Mutational analysis of a minibinder against a DUF6265 domain-containing protein

The target was a DUF6265 domain-containing protein from Cytophagales, possibly a single domain of it, with the sequence: MLPNILSMKNLCALLFVCISFSSFSQEHDFGWISGRWVGPGFGGTFEEVWSEPDSNGDLMGMFRYFDSEGKVQFYEFWILNETGLKLRHFNDDFTAWEEKAEFIDFSMIESSKNKITLKGLTYELIAADEVEIHLDMKHGEEVKTEVFRLKKQE

The starting design was a 91-residue minibinder with the sequence: MELIEEIKRLAKELQKTDDPEERRRLADKLIELLEEFSEEHPEAKPHMFKVLVKFFYAINGSKSGSTDEKYLQSAVKELLDMAKYFEKEVQ

Here is the predicted structure of the unmutated complex.
Amino acid sequence: MLPNILSMKNLCALLFVCISFSSFSQEHDFGWISGRWVGPGFGGTFEEVWSEPDSNGDLMGMFRYFDSEGKVQFYEFWILNETGLKLRHFNDDFTAWEEKAEFIDFSMIESSKNKITLKGLTYELIAADEVEIHLDMKHGEEVKTEVFRLKKQE
Amino acid sequence: MELIEEIKRLAKELQKTDDPEERRRLADKLIELLEEFSEEHPEAKPHMFKVLVKFFYAINGSKSGSTDEKYLQSAVKELLDMAKYFEKEVQ
């Protein structure tokens, strides 16, 4: 007759199940967005550069908007982590739009292998070298979603 | 010319308005006119994009009052600078 190890085995099994479940539920991989991406927008050109992930899996990124003559109109810099994307804007002379301690915050809604969904901003990998960006903007009482497609550059 | 004059007038009105509901109404109308103007004048699209971004955060953002005001006044300045440019180009 096997001894009653149910209580000890149940405790060990509960710990293993909890650890395993927690490990699977915390997978986040933003590495697919790393690189330089360029595409059309607002009569000009958008450029986004995303870093490699750091030791926490977090990224930083930056943006330039070029007009049709190739002149930079403004810059953005952001960080991305599990809580969302925090962003600041800069004029072409590098003066900031936001006050010293403030930033735009796009809260995380969800992420998957090929998609980052933030509140009002979504990035989706639609091909190996192409990202689709959805940016919500209000026009009066209605929300209009702007869609941009950027190609990965070498 | 009539469209750029209306944009200029409303931008100046927005610059002087303190009421948040009136600011929202003026900003929404300015966005509508600016979209129409940019369809006729594609070279205005950089101004349009900057104004759209600044108004979005000024009116719908949850930032401090000083940052929201900074966005709003920067957007007004962008519109007035645009109006000056296109008034010269038309003449």

The site comprised target strands and adjoining loops, with hydrophobic residues such as Phe42, Phe46, Tyr65, Phe74, Trp97 and Met137 among polar and charged neighbours. Binder helix 3 made most of the contacts, helix 2 lay against target His139, and helix 4 met the target loop around Trp97. All structures and binding effects were computed, and none was measured. Each step mutated the baseline, the best binder found up to that point.

Step 1. Lys50Met replaced a helix 3 lysine that hydrogen-bonded to target Gln73 and lay against Phe74. Carrying it, the binder was predicted to bind far worse than the baseline. Methionine touched both residues but formed no hydrogen bond, and binder Pro46 and Thr67 each lost a contact. The position probably needed a polar tip as well as an aliphatic stem.

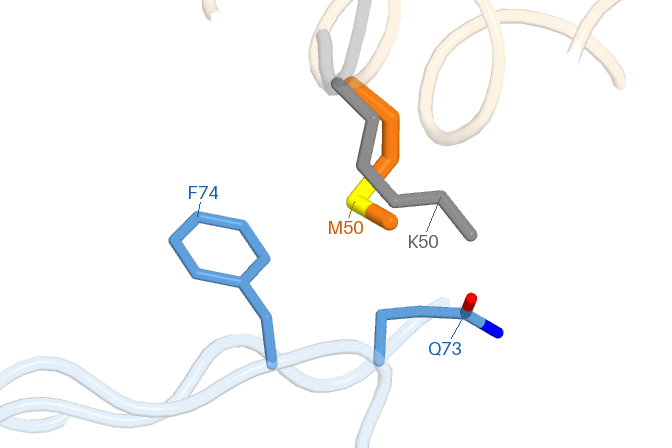
Lys50Met beside target Gln73 and Phe74, with the old side chain gray, the new one orange and target residues blue. Only one of the repeated predictions is pictured each time, with dashes for its possible hydrogen bonds; the discussion ignores those that don't recur across predictions.

Step 2. Lys50Arg/Tyr57Met/Lys70Ala altered the same lysine, a helix 3 tyrosine resting on target His89 and Ile104, and a helix 4 lysine touching target Trp97 and the Ala96 backbone. In prediction, this binder greatly underperformed the baseline. It could not be placed reliably on the target, so no new contacts could be read and no single mutation blamed.

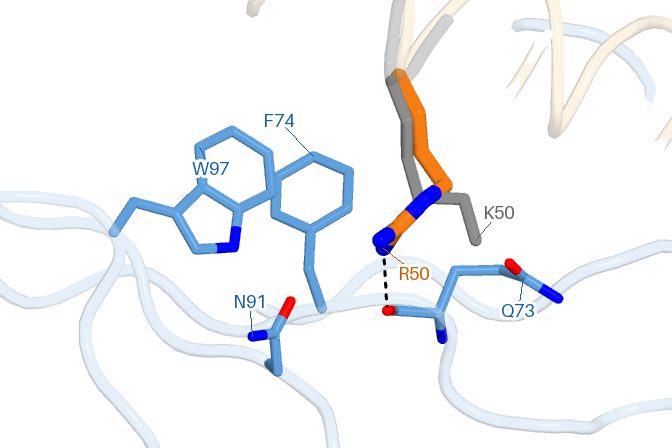
Lys50Arg with target Gln73, Phe74, Asn91 and Trp97.

Step 3. Gly61Gln added a side chain at a loop position with no persistent target contact. There was reason to expect stronger binding, and this became the baseline. The glutamine only grazed target Glu102 and Ile104, while binder Pro46 and His47 gained contacts around target Asp67 and Ser68, and Lys50 lost its bond to Gln73. The benefit may have been indirect, through a stiffer loop or a shifted pose.

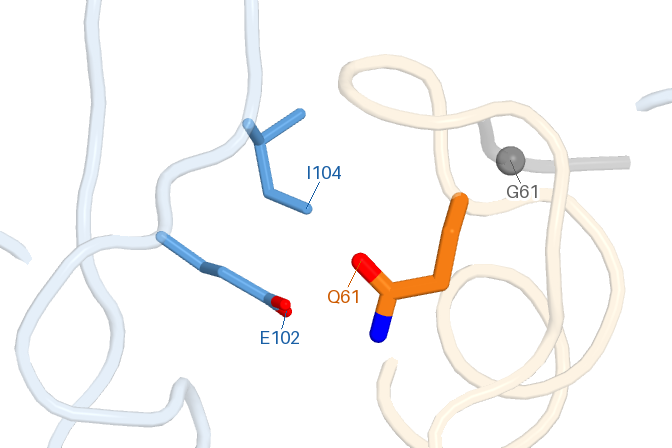
Gly61Gln near target Glu102 and Ile104.

Step 4. Lys50Arg alone replaced a lysine that now touched target Gln73, Phe74 and Trp97 and hydrogen-bonded to Asn91. Predicted binding was down against the baseline. Arginine kept these contacts and added a bond to the Gln73 backbone, but binder His47 lost target Ser68 and Glu69. Charge alone was apparently insufficient, and the bulkier tip may have displaced the start of the helix.

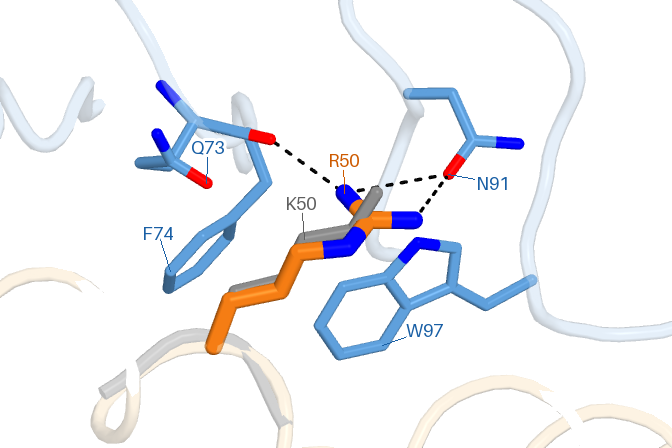
Lys50Arg among target Gln73, Phe74, Asn91 and Trp97.

Step 5. Glu35Lys/Pro46Met/Tyr71Ala changed one residue in each contacting helix. Glu35 had bonded to target His139, Pro46 had fitted against target Gly43, Asp67 and Ser68, and Tyr71 had touched target Trp97 and Glu98. With these mutations in place, modelled binding fell sharply. No dependable pose emerged, perhaps because three separate anchors were disturbed together.

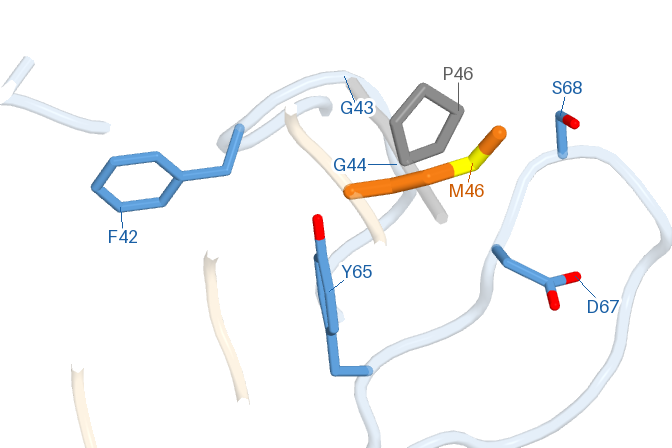
Pro46Met with target Gly43, Tyr65, Asp67 and Ser68.

Step 6. Lys45Tyr/Lys63Arg replaced a helix 3 lysine touching target Phe42 and a loop lysine touching target Phe103. Carrying both, the binder was expected to bind much worse. The tyrosine reached Phe42 and Gly43, and the arginine bonded to the Phe103 backbone. However, several contacts gained by binder Pro46 and His47 in step 3 disappeared, suggesting a less favorable seating.

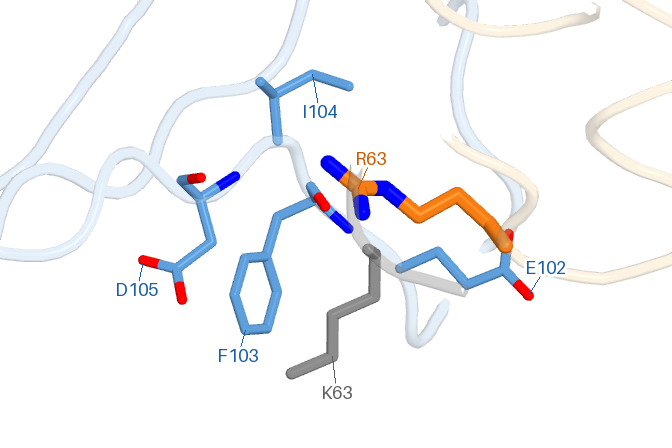
Lys63Arg near target Glu102, Phe103 and Ile104, with the old binder superposed on the new pose.

Step 7. Glu39Met/Phe56Met/Lys63Glu changed a helix 2 glutamate with no regular contact, a helix 3 phenylalanine on target Met137 and Lys138, and the loop lysine on target Phe103. The binder was computed to perform like the baseline, which was retained. Met39 remained uninvolved, Met56 touched target Met137 and His139, and Glu63 brushed Lys138. Methionine could plausibly supply similar hydrophobic contact, although opposing effects might have cancelled.

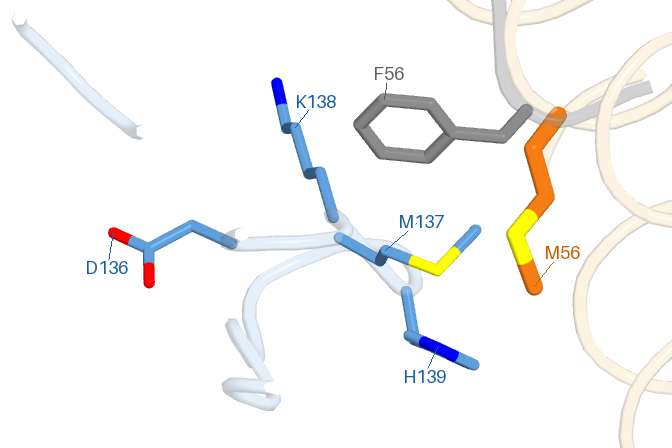
Phe56Met beside target Met137, Lys138 and His139.

Step 8. Asp28Asn/Phe49Tyr/Phe56Glu altered Phe56 again, a helix 2 aspartate bonded to the target Gly140 backbone, and a helix 3 phenylalanine enclosed by target Phe42, Phe46, Tyr65 and Phe74. Binding was expected to be much weaker. Asn28 lost the bond, Tyr49 kept the same neighbours, and Glu56 added a bond to the target Lys138 backbone. Placing a hydroxyl and a carboxylate against hydrophobic surfaces may have been costly, though neither was tested alone.

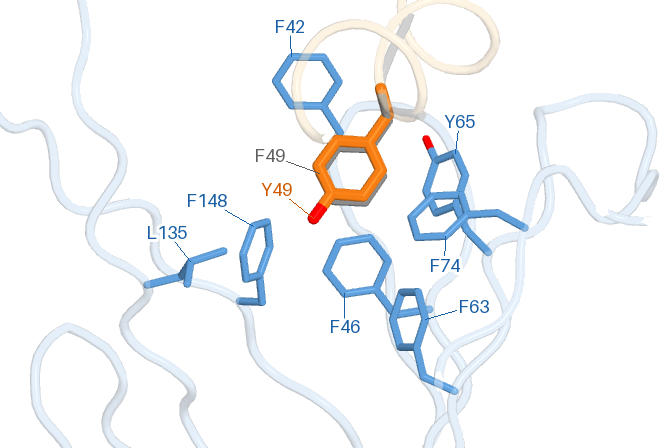
Phe49Tyr among target Phe42, Phe46, Tyr65 and Phe74.

Step 9. Glu35Tyr/His47Tyr replaced the glutamate bonded to target His139 and a helix 3 histidine contacting target Asp67, Ser68 and Glu69. Predicted binding was up, and the pair entered the baseline. Tyr35 lay against target Phe42, Met137 and Lys144 and hydrogen-bonded to Glu146, while Tyr47 added a bond to Glu69. Tyrosine's ring and hydroxyl may suit these partly polar margins, but the two contributions were not separated.

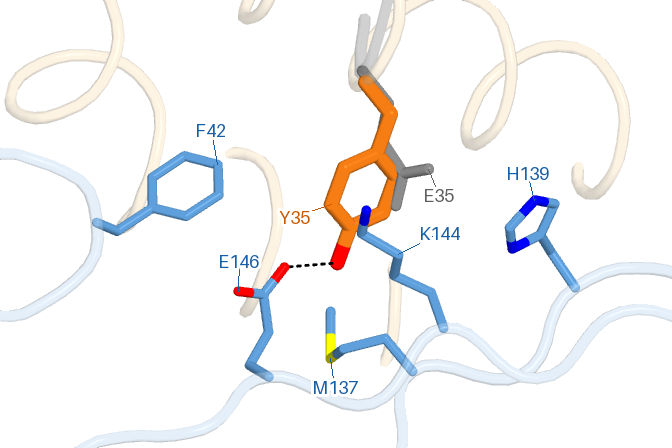
Glu35Tyr with target Phe42, Met137, His139, Lys144 and Glu146.

Step 10. Pro46Arg/Tyr47Gln/Asn60Ser changed both residues facing target Asp67 and Ser68, together with a helix 3 asparagine that grazed target Lys138. With these in place, computed binding dropped steeply, and the binder's position became uncertain. Removing a compact proline and its aromatic neighbour may have undone the fit against that loop.

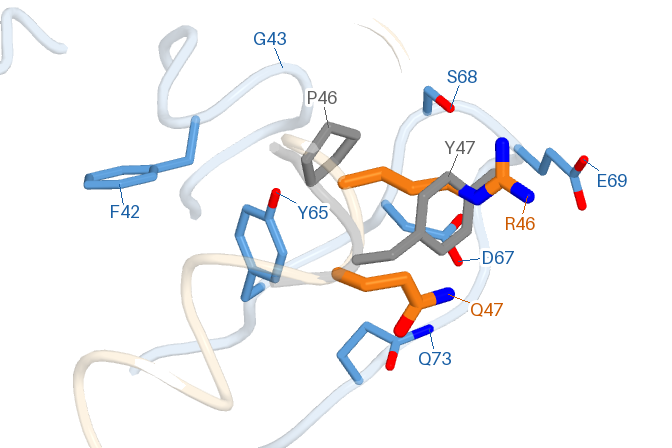
Pro46Arg/Tyr47Gln with target Gly43, Asp67, Ser68 and Glu69.

Step 11. Asp28Ser/Phe56Met/Thr67Ile replaced residues touching, respectively, target His139 and Gly140, Met137 and Lys138, and Glu99. The resulting binder was predicted to bind worse. Ser28 kept only the bond to the Gly140 backbone, Met56 kept both partners, and Ile67 made no lasting contact. Since Phe56Met had appeared in the neutral step 7, the other two mutations were the likelier causes.

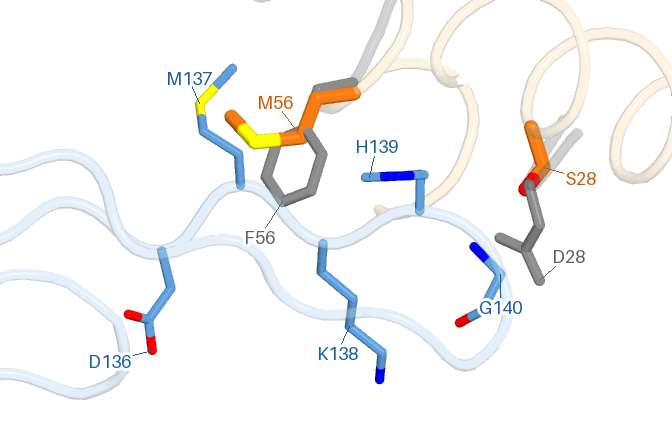
Phe56Met and Asp28Ser along target Asp136 to Gly140.

Step 12. Glu32Asn/Lys54Ser shortened a helix 2 glutamate in marginal contact with target His139 and a helix 3 lysine lying on target Trp97. The modelled binder underperformed the baseline by a wide margin. Asn32 lost contact, Ser54 still touched Trp97, and binder Asp28 and Tyr47 each lost an interaction. These modest changes did not fully explain the decline, although serine would cover less of the tryptophan and both replacements favor helices less.

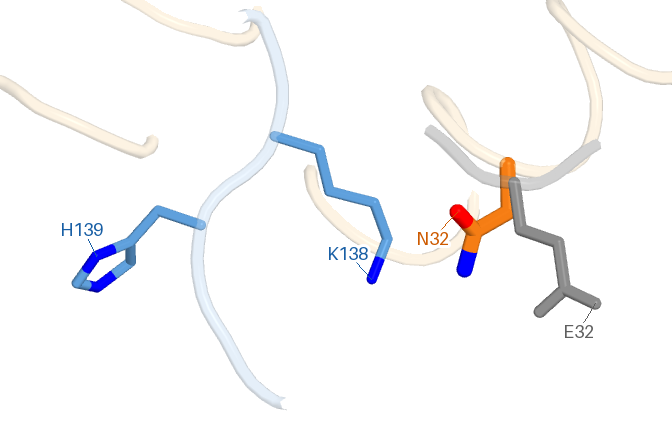
Glu32Asn near target Lys138 and His139.

Step 13. Val53Leu/Asn60Tyr/Ser74Gln enlarged a helix 3 valine touching target Trp97, the asparagine near target Lys138, and a helix 4 serine without a stable partner. Stronger binding was expected, and all three were carried forward. Leu53 spanned target Phe74, Trp97 and Met137, Tyr60 rested on Lys138 and His139 and bonded to the Gly140 backbone, and binder Gln74 lightly touched target Asn91, Ala96 and Trp97. Fuller packing probably helped, though no mutation could be credited individually.

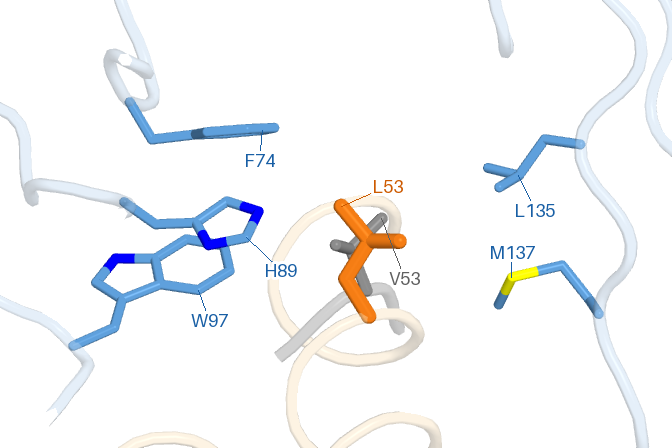
Val53Leu among target Phe74, His89, Trp97 and Met137.

Step 14. Ser38Leu/Pro46Ser/Phe56Val changed a helix 2 serine with no consistent contact, the proline on target Gly43, Tyr65 and Asp67, and the phenylalanine on target Met137 and Lys138. Predicted binding was down. Leu38 reached target Phe42 and Ser46 gained hydrogen bonds to Phe42 and Ser68, but Val56 lost Lys138, and binder Asp28, Glu32 and Tyr35 each lost a contact. The new bonds apparently did not repay the lost packing.

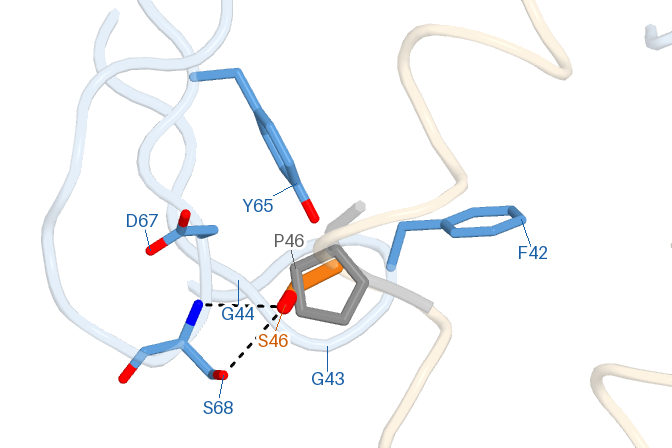
Pro46Ser with target Phe42, Gly43, Tyr65, Asp67 and Ser68.

Step 15. Glu32Arg/Pro46His/Phe56Met revisited that proline and phenylalanine, along with the glutamate now resting on target His139. With these in place, modelled binding fell heavily. His46 bonded to target Phe42 and Ser68 and Met56 kept its partners, but Arg32 left His139. Binder Asp28 also shifted, pairing with target Lys138 but approaching the like-charged Glu141. Disruption along helix 2 may again have outweighed the added bonds.

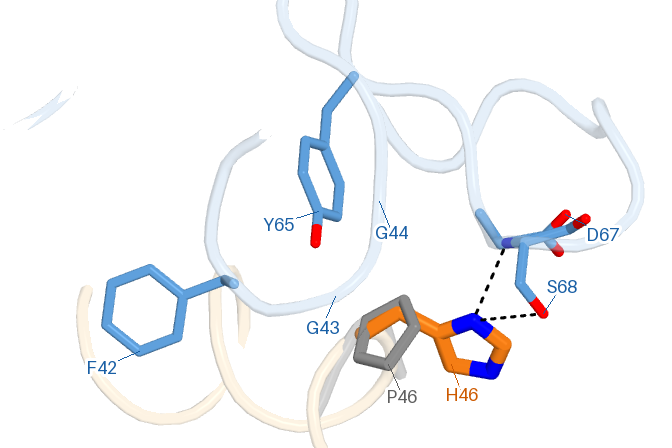
Pro46His with target Phe42, Tyr65, Asp67 and Ser68.

The best design was that of step 13, carrying Glu35Tyr/His47Tyr/Val53Leu/Asn60Tyr/Gly61Gln/Ser74Gln. It had a confidently modelled interface and was predicted to bind far better than the starting design. Its sequence was: MELIEEIKRLAKELQKTDDPEERRRLADKLIELLYEFSEEHPEAKPYMFKVLLKFFYAIYQSKSGSTDEKYLQQAVKELLDMAKYFEKEVQ

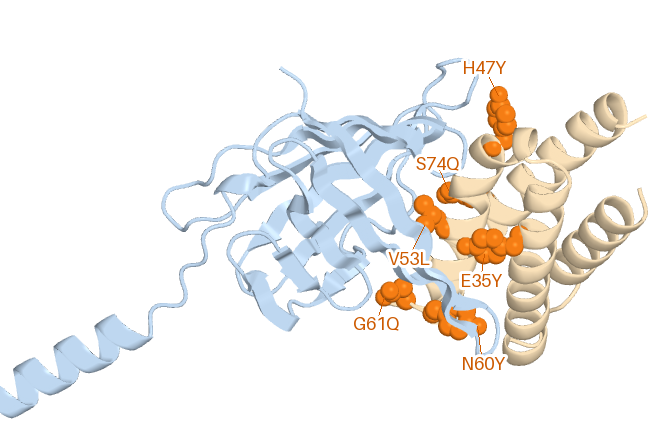
The final complex, with the target pale blue, the binder pale orange and side chains differing from the start as orange spheres.

Overall, the predictions favored a hydrophobic centre on binder helix 3, with Phe49 in the target's aromatic pocket, Leu53 between target Phe74, Trp97 and Met137, and phenylalanine, or possibly methionine, at position 56. Around it they favored tyrosines at binder positions 35, 47 and 60, joining Tyr57 and Tyr71 in combining ring packing with hydrogen bonds. Single mutations gave the clearest evidence, supporting lysine over methionine or arginine at position 50 and glutamine over glycine at 61.

The remaining preferences rested on combined mutations and were less certain. The predictions favored keeping binder Pro46 against the target Asp67 loop, Asp28 and Glu32 near target His139, Lys54 on target Trp97, and Thr67 by target Glu99. They argued against adding polar groups at binder positions 49 and 56, shortening side chains that cover Trp97, and gaining hydrogen bonds at the expense of existing packing.